Researcher: The target is a bacterial methyltransferase FkbM domain-containing protein, possibly just one domain of it, and the binder is a nanobody.

Target sequence: MAFEPVPYKARWLKQKFPEIEIKEIGLSDTPGEATFYINTSRSGFSGLRQHNSKKDENIEKITIRCETLDKVLSPEHRVDFLKIDVEGGELAVLRGAVNTLVRHRPILLFECTRSGLSSFGFTADQIFDFLTGENSYSIFLIKDFLADNKPLNFEQFNRALQYPFQAFNFIAQAS

Starting nanobody: EVQLVESGGGVVQPGGSLRLSCVASRIIVSESQMAWYRQTPGNQRDWLATINTNDKKNYADSVKGRFTVSRDNAKNTVYLQMNSLRPEDTALYYCRDKLNDYWGQGTLVTVSS

In silico complex, binder last:
Amino acid sequence: MAFEPVPYKARWLKQKFPEIEIKEIGLSDTPGEATFYINTSRSGFSGLRQHNSKKDENIEKITIRCETLDKVLSPEHRVDFLKIDVEGGELAVLRGAVNTLVRHRPILLFECTRSGLSSFGFTADQIFDFLTGENSYSIFLIKDFLADNKPLNFEQFNRALQYPFQAFNFIAQAS
Amino acid sequence: EVQLVESGGGVVQPGGSLRLSCVASRIIVSESQMAWYRQTPGNQRDWLATINTNDKKNYADSVKGRFTVSRDNAKNTVYLQMNSLRPEDTALYYCRDKLNDYWGQGTLVTVSS
């Protein structure tokens, strides 16, 4: 199952992966309609928040439907793995998924960048504390997870988000 | 229907202590992840403490060392012991069943001289 709020990307995903259920919605901490900003010059800067854009970039606005993961999934729907790449909105997605995290303890693969967090008014300590404190996860660099090495403490996590960047994608595993 | 009922809030001087209680019905607190949150007007609810099914406890940095979460399985009740209270601890305090996503009504704590 996958969630993609942008219609042309959702159509591409349905065509590419016909065996996968694709829902044309954005995941967040709050249900409802939202403005989604599409950067047609640099698609990686699209999202629910307006990123810094260059003078000659074309920004389109669309209305998308947002839901929480916990509202979309029945409590009985088994979730072993979540990949979250929503260009800075990862903490909002996770806040809408607390029941799923508690019930199913999925492995998380999530993108995290300082600029993405800042566009949502989030900080590195907020996502770290949500995962490790509130929800009893451990966060890893992907290489360390695959090598059975130790999880990151906050200082290491925060440093990985600074130049020169160690990672943009992280694994979290239930402790 | 599940009900979570918080009690024990009130007015206390800075440096004082309060114990909040969360009595649950139609769930078993020892079989769920139970948590405490607080909210000030105009703000989102802030997580404070969690107690897991295996009795593991986690705390937000802002309350670590001052607050203690516990439960009494015989009374089906979760507690938040709050010590060394400060004016910034003034808030509405909520109990939550994280497994089933139920919230209590909240109990008001006011810390003022």
């Amino acid at each position: 199952m996958a969630f993609e709020p942008v219609p042309y990307k959702a159509r591409w995903l349905k065509q590419k992966f016909p065996e996968i259920e694709i829902k044309e919605i954005g995941l967040s901490d709050t249900p409802g309609e939202a403005t989604f900003y599409i950067n047609t010059s640099r698609s990686g800067f699209s999202g629910l928040r307006q990123h810094n854009s260059k003078k000659d970039e074309n920004i389109e606005k669309i209305t998308i439907r947002c839901e929480t993961l916990d509202k979309v999934l029945s409590p009985e729907h088994r979730v072993d793995f979540l990949k979250i790449d929503v260009e800075g909105g990862e903490l909002a997605v996770l806040r809408g998924a607390v029941n799923t995290l508690v019930r199913h303890r999925p492995i998380l693969l999530f993108e995290c960048t300082r600029s993405g967090l800042s566009s949502f008014g989030f900080t590195a300590d907020q996502i770290f504390d949500f995962l490790t404190g509130e929800n009893s996860y451990s966060i890893f660099l992907i290489k360390d997870f695959l090598a059975d090495n130790k999880p990151l403490n906050f200082e290491q996590f925060n440093r990985a988000l600074q130049y020169p960047f160690q990672a943009f994608n992280f694994i979290a595993q239930a402790s | 229907e599940v009900q979570l009922v918080e009690s024990g809030g009130g007015v206390v001087q800075p440096g004082g202590s309060l114990r909040l209680s969360c009595v649950a019905s139609r769930i078993i607190v020892s079989e769920s992840q139970m948590a405490w949150y607080r909210q000030t007007p105009g703000n989102q609810r802030d997580w404070l403490a969690t107690i897991n099914t295996n009795d593991k406890k986690n705390y937000a940095d802002s309350v670590k060392g001052r607050f203690t979460v516990s439960r009494d399985n015989a009374k089906n009740t979760v507690y938040l012991q709050m010590n060394s209270l400060r004016p910034e601890d003034t808030a509405l305090y909520y109990c939550r069943d994280k497994l089933n996503d139920y919230w209590g009504q909240g109990t008001l704590v006011t810390v003022s001289s």

Where is the site?

Modeller: It centres on two helical stretches of the target, around V102 and E134, with nearby loops. Numbering runs sequentially along each chain, without an antibody scheme. All structures and binding effects here are computed, not measured.

Researcher: Mutations are in the nanobody, and each mutant is compared with the parent sequence, the best so far. What does L99→V in CDR3 do?

Modeller: It is expected to hurt. L99 lies against target V102 and R103, and its backbone hydrogen-bonds to target N99 and R103. The mutant has no reliable pose, perhaps because shorter, beta-branched valine fits that surface poorly.

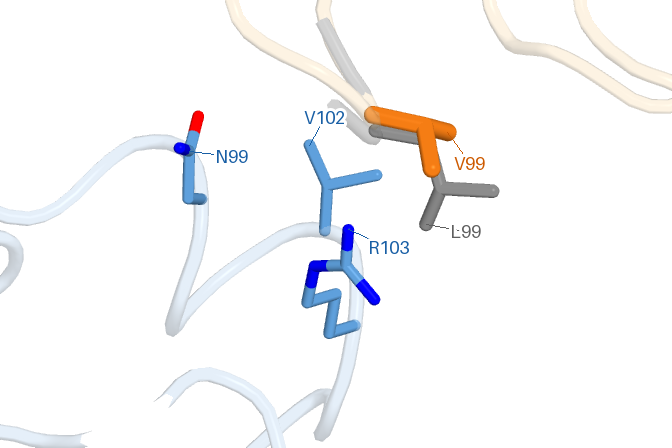
L99→V near target N99, V102 and R103, with the old side chain gray, the new one orange and target residues blue. These views use one predicted model apiece and draw its polar contacts as dashes; the text follows the consensus of the predictions, so the two can differ.

Researcher: And N58→F, K98→N and N100→T together?

Modeller: They are expected to hurt badly. All three original residues make hydrogen bonds: N58 to target G133 and S136, K98 to target E134 and N135, and N100 to target R103. No dependable pose emerges, and the blame cannot be divided.

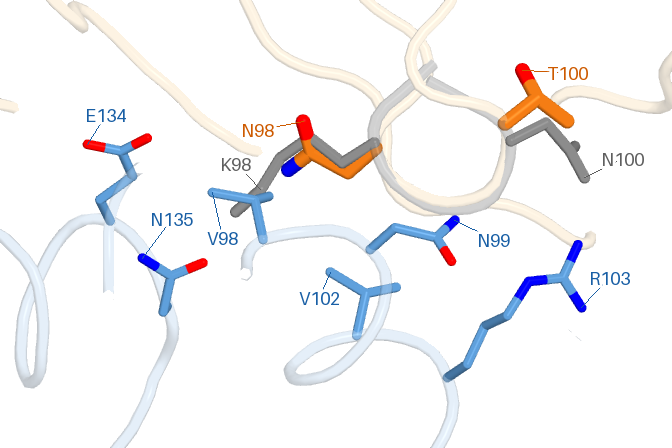
K98→N and N100→T overlaid on the parent's pose, near target V102, R103, E134 and N135.

Researcher: What about N52→H in CDR2?

Modeller: The prediction is essentially unchanged. Asparagine only grazes target S136, while histidine hydrogen-bonds to it without evident benefit. The parent sequence stays.

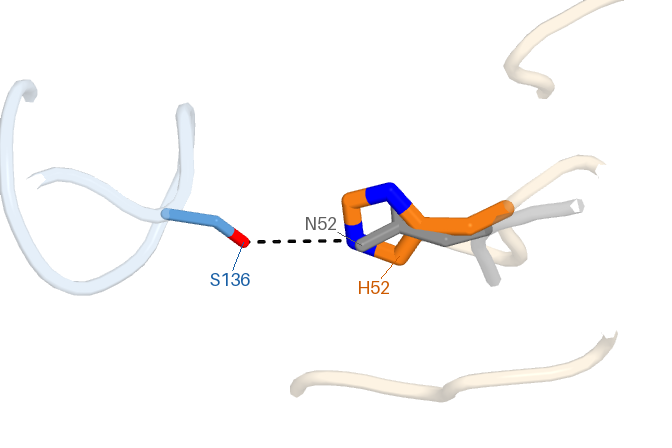
N52→H beside target S136.

Researcher: How does Q33→L in CDR1 fare?

Modeller: It is expected to help, and joins the parent sequence. Glutamine rests on target V102; leucine also reaches target N135, and its nonpolar side chain probably suits the valine better. Elsewhere, nanobody T50 gains a hydrogen bond to target E134's backbone, and N52 and K56 gain bonds to target S175. Nanobody N58, K98 and L99 lose contacts with target S136, V98 and N99, respectively.

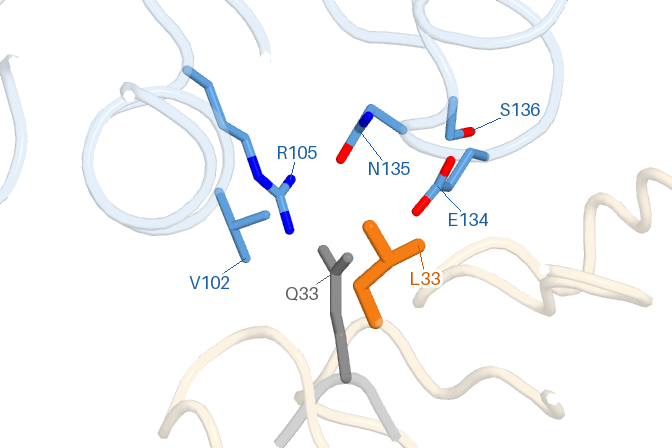
Q33→L near target V102, E134 and N135.

Researcher: What happens with K98→M and L99→M in CDR3?

Modeller: The pair is expected to hurt. M98 rests against target V102 and E134, but cannot make lysine's salt bridge to E134 or its hydrogen bonds to E134's backbone and N135. M99 keeps target V102 but loses R103. Either change could be responsible.

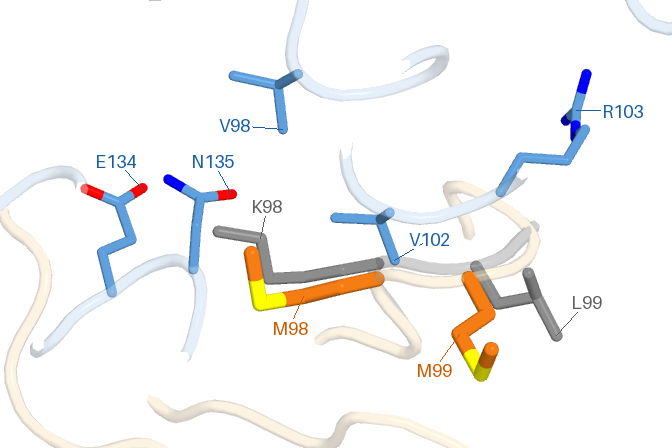
K98→M and L99→M near target V102, R103, E134 and N135.

Researcher: And L33→K with T53→A?

Modeller: These are expected to hurt greatly, leaving no trustworthy pose. T53 has no lasting target contact, whereas L33 covers target V102 and N135. A charge against that valine is the likelier problem, though the mutations are not separated.

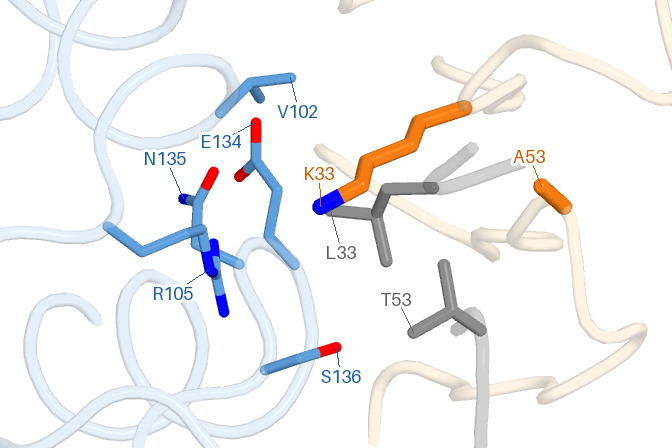
L33→K and T53→A, with target V102, R105 and N135 drawn.

Researcher: Suppose N52→S accompanies K98→M and L99→M?

Modeller: That mutant is expected to hurt severely, and its pose is uncertain. In the parent sequence, N52 hydrogen-bonds to target S136 and the backbone of S175. Adding serine makes matters worse than the two methionines alone, possibly by removing support from an already weakened interface.

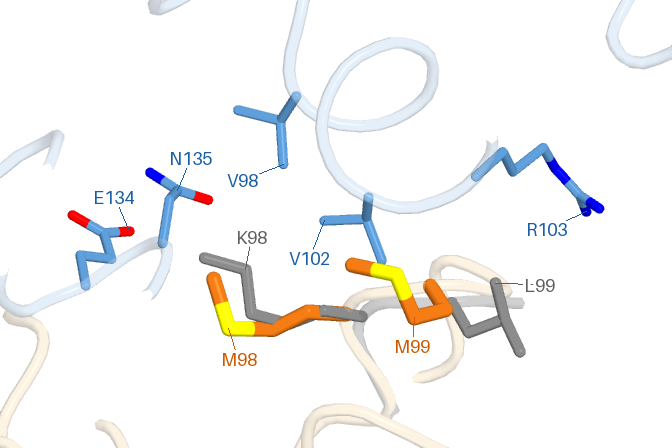
K98→M and L99→M overlaid on the parent's pose, near target V102, R103 and E134.

Researcher: What of K57→L with L99→M?

Modeller: They are expected to hurt. Neither residue at nanobody position 57 touches the target steadily. Methionine again keeps target V102 but loses both the packing and the backbone hydrogen bond to R103, making it the stronger suspect.

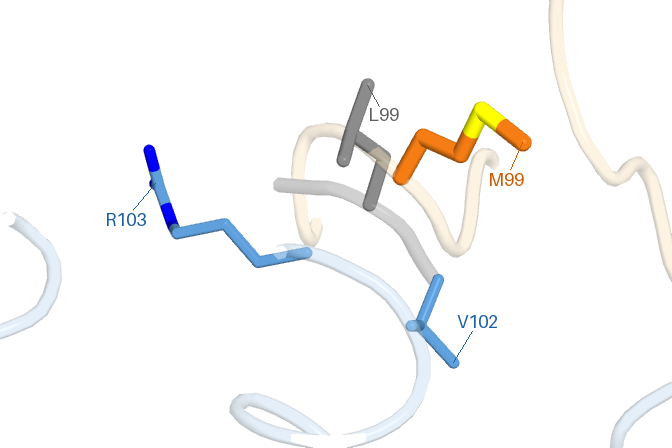
L99→M beside target V102 and R103.

Researcher: And N58→Y alone, in CDR2?

Modeller: Tyrosine is expected to hurt. Here N58 lies against target G133, and the ring extends the contact to target T132 and S136. However, nanobody K56 loses its hydrogen bond to target S175, so the added bulk may disturb the loop's fit.

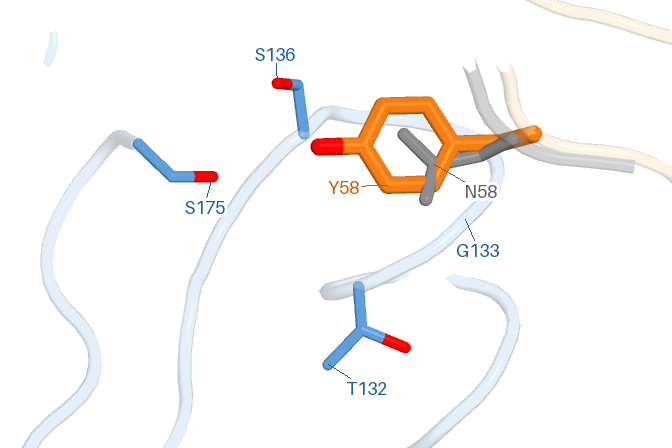
N58→Y near target T132, G133, S136 and S175.

Researcher: How about N52→S with L99→M?

Modeller: This combination is expected to hurt. Serine only brushes target S136, giving up asparagine's bonds to it and to target S175. M99 once more lets go of target R103, a recurring loss that suggests leucine's shape matters.

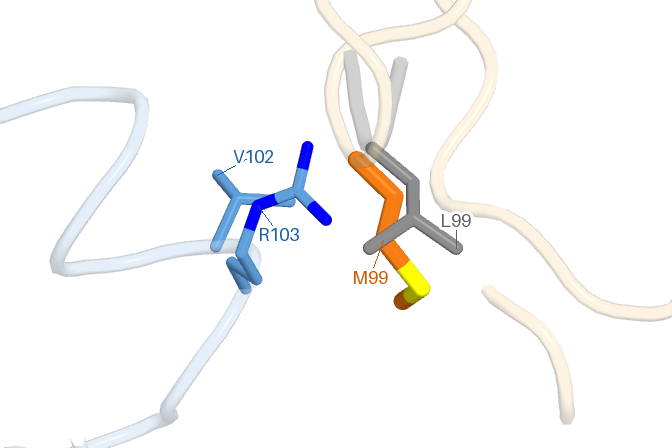
L99→M next to target V102 and R103.

Researcher: What does T50→R in CDR2 do?

Modeller: It is expected to hurt a great deal. T50 hydrogen-bonds to the backbone of target E134. Arginine might seem a natural partner for glutamate, but no convincing pose results, probably because it is too long for this close contact.

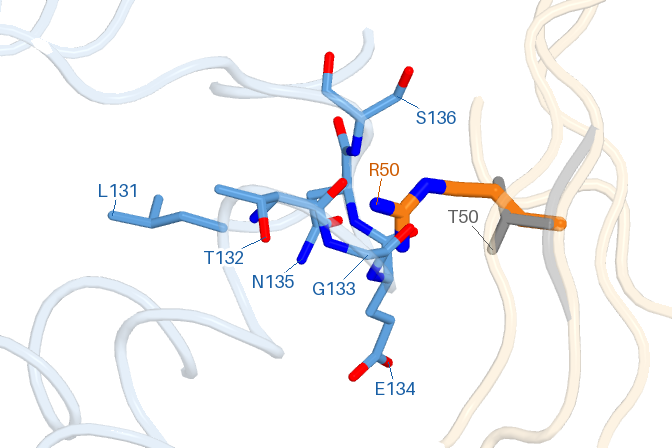
T50→R overlaid on the parent's pose, near target G133, E134 and N135.

Researcher: And T50→V, K56→Y and K98→V?

Modeller: Together they are expected to hurt heavily. They replace side chains that bond to target E134, S175 and N135, and the valines cannot offer side-chain hydrogen bonds. Without a credible pose, no single cause stands out.

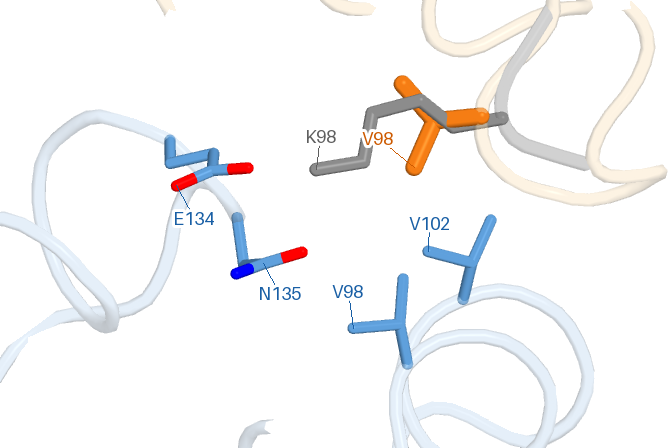
K98→V overlaid on the parent's pose, near target V98, V102, E134 and N135.

Researcher: What about K98→S alone?

Modeller: Even alone, it is expected to hurt badly, leaving no settled pose. Lysine's long stem lies along target V102 while its charged tip engages target E134 and N135. Serine is presumably too short for either job.

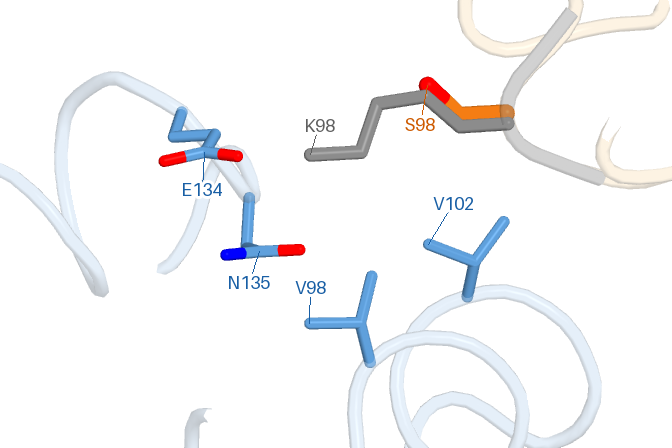
K98→S overlaid on the parent's pose, near target V102, E134 and N135.

Researcher: And L33→M, N52→S and K98→M?

Modeller: They are expected to help, and all three enter the parent sequence. M33 keeps the contacts with target V102 and N135, while S52 only skims target S136. M98 gives up lysine's polar bonds but lies against target V98, V102 and E134. Meanwhile, nanobody R96 forms a salt bridge to target E134, N58 regains bonds to target G133 and S136, and nanobody D61 is no longer close to the like-charged target D129. These shifts may outweigh the losses. Unlike the earlier M98 mutants, this one keeps L99, but no single mutation can take the credit.

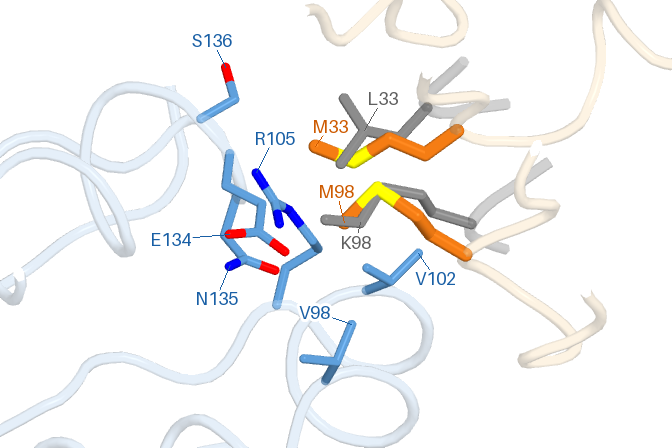
K98→M and L33→M near target V98, V102, E134 and N135.

Researcher: How do N54→Y and D101→Y fare?

Modeller: They are expected to hurt substantially, and no firm pose is found. N54 only grazes target S175, and D101 does the same at target N99. Large rings might crowd these edges, but such faint contacts do not explain the result.

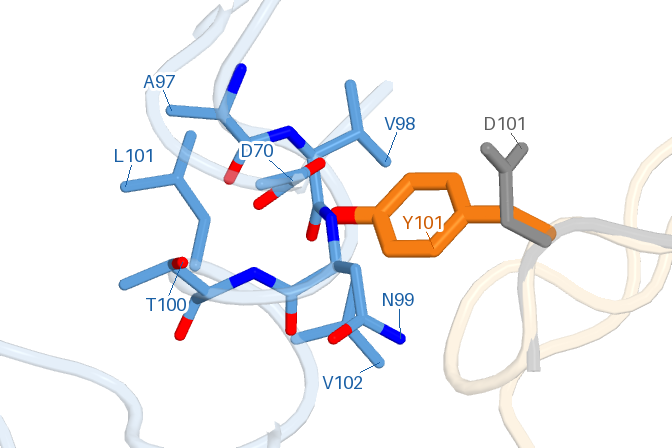
D101→Y overlaid on the parent's pose, near target V98, N99 and T100.

Researcher: What about M98→K with D101→N?

Modeller: This pair is expected to help and is carried forward. Lysine keeps the contacts with target V98 and V102 and restores hydrogen bonds to target E134's backbone and N135. N101 drops a negative charge and makes no steady contact. The restored bonds are a plausible reason, though asparagine may contribute.

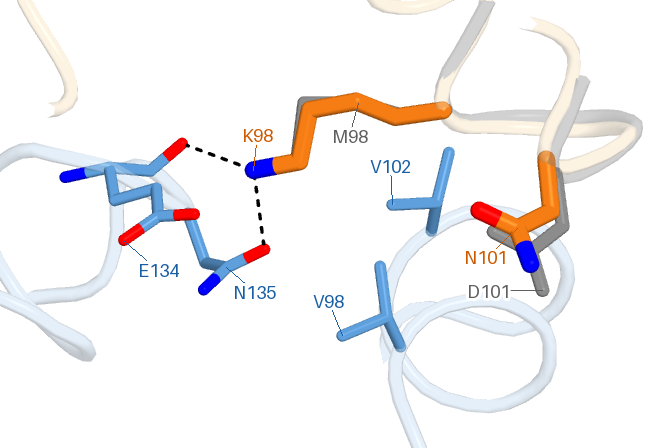
M98→K and D101→N, with target V98, V102, E134 and N135 drawn.

Researcher: And K56→R, K98→G and L99→V?

Modeller: They are expected to hurt sharply, and the nanobody adopts a different pose. R56 leaves target S175 for a salt bridge with target E33. G98 merely brushes target T30, and V99 rests on target L48. Trimming both CDR3 side chains probably removes the hold around target V102.

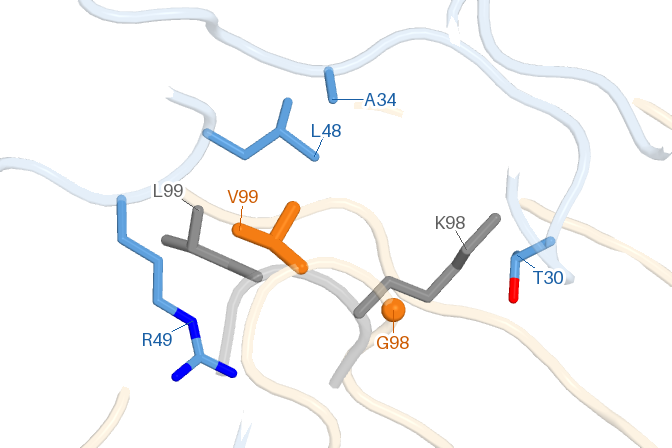
L99→V and K98→G, with the old binder overlaid on the new pose near target T30 and L48.

Researcher: Which design is best overall?

Modeller: The one carrying Q33→M, N52→S and D101→N relative to the start. It is predicted to be far better than the starting nanobody, with moderate confidence in its interface.

Final nanobody: EVQLVESGGGVVQPGGSLRLSCVASRIIVSESMMAWYRQTPGNQRDWLATISTNDKKNYADSVKGRFTVSRDNAKNTVYLQMNSLRPEDTALYYCRDKLNNYWGQGTLVTVSS

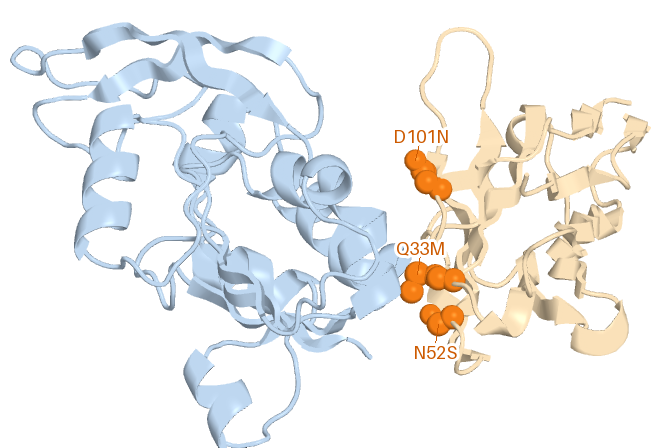
The final complex, with the target pale blue, the nanobody pale orange and side chains that differ from the start as orange spheres.

Researcher: So what does this target want from a binder?

Modeller: The predictions favor nonpolar cover over target V102 and polar partners around target E134. On the nanobody, that means methionine or leucine at 33, and leucine at 99 to hold target R103 as well. Position 98 needs length: lysine supplies both packing and hydrogen bonds, while methionine works in one combination.

Nanobody Y37, T50 and R96 offer hydrogen bonds or a salt bridge to target E134, with W47 packed against it. Nanobody N58 bonds to target G133 and S136, and K56 to target S175. The predictions disfavor short side chains at nanobody 98, valine or methionine at 99, bulky replacements at 50 or 58, and probably a charge at 33.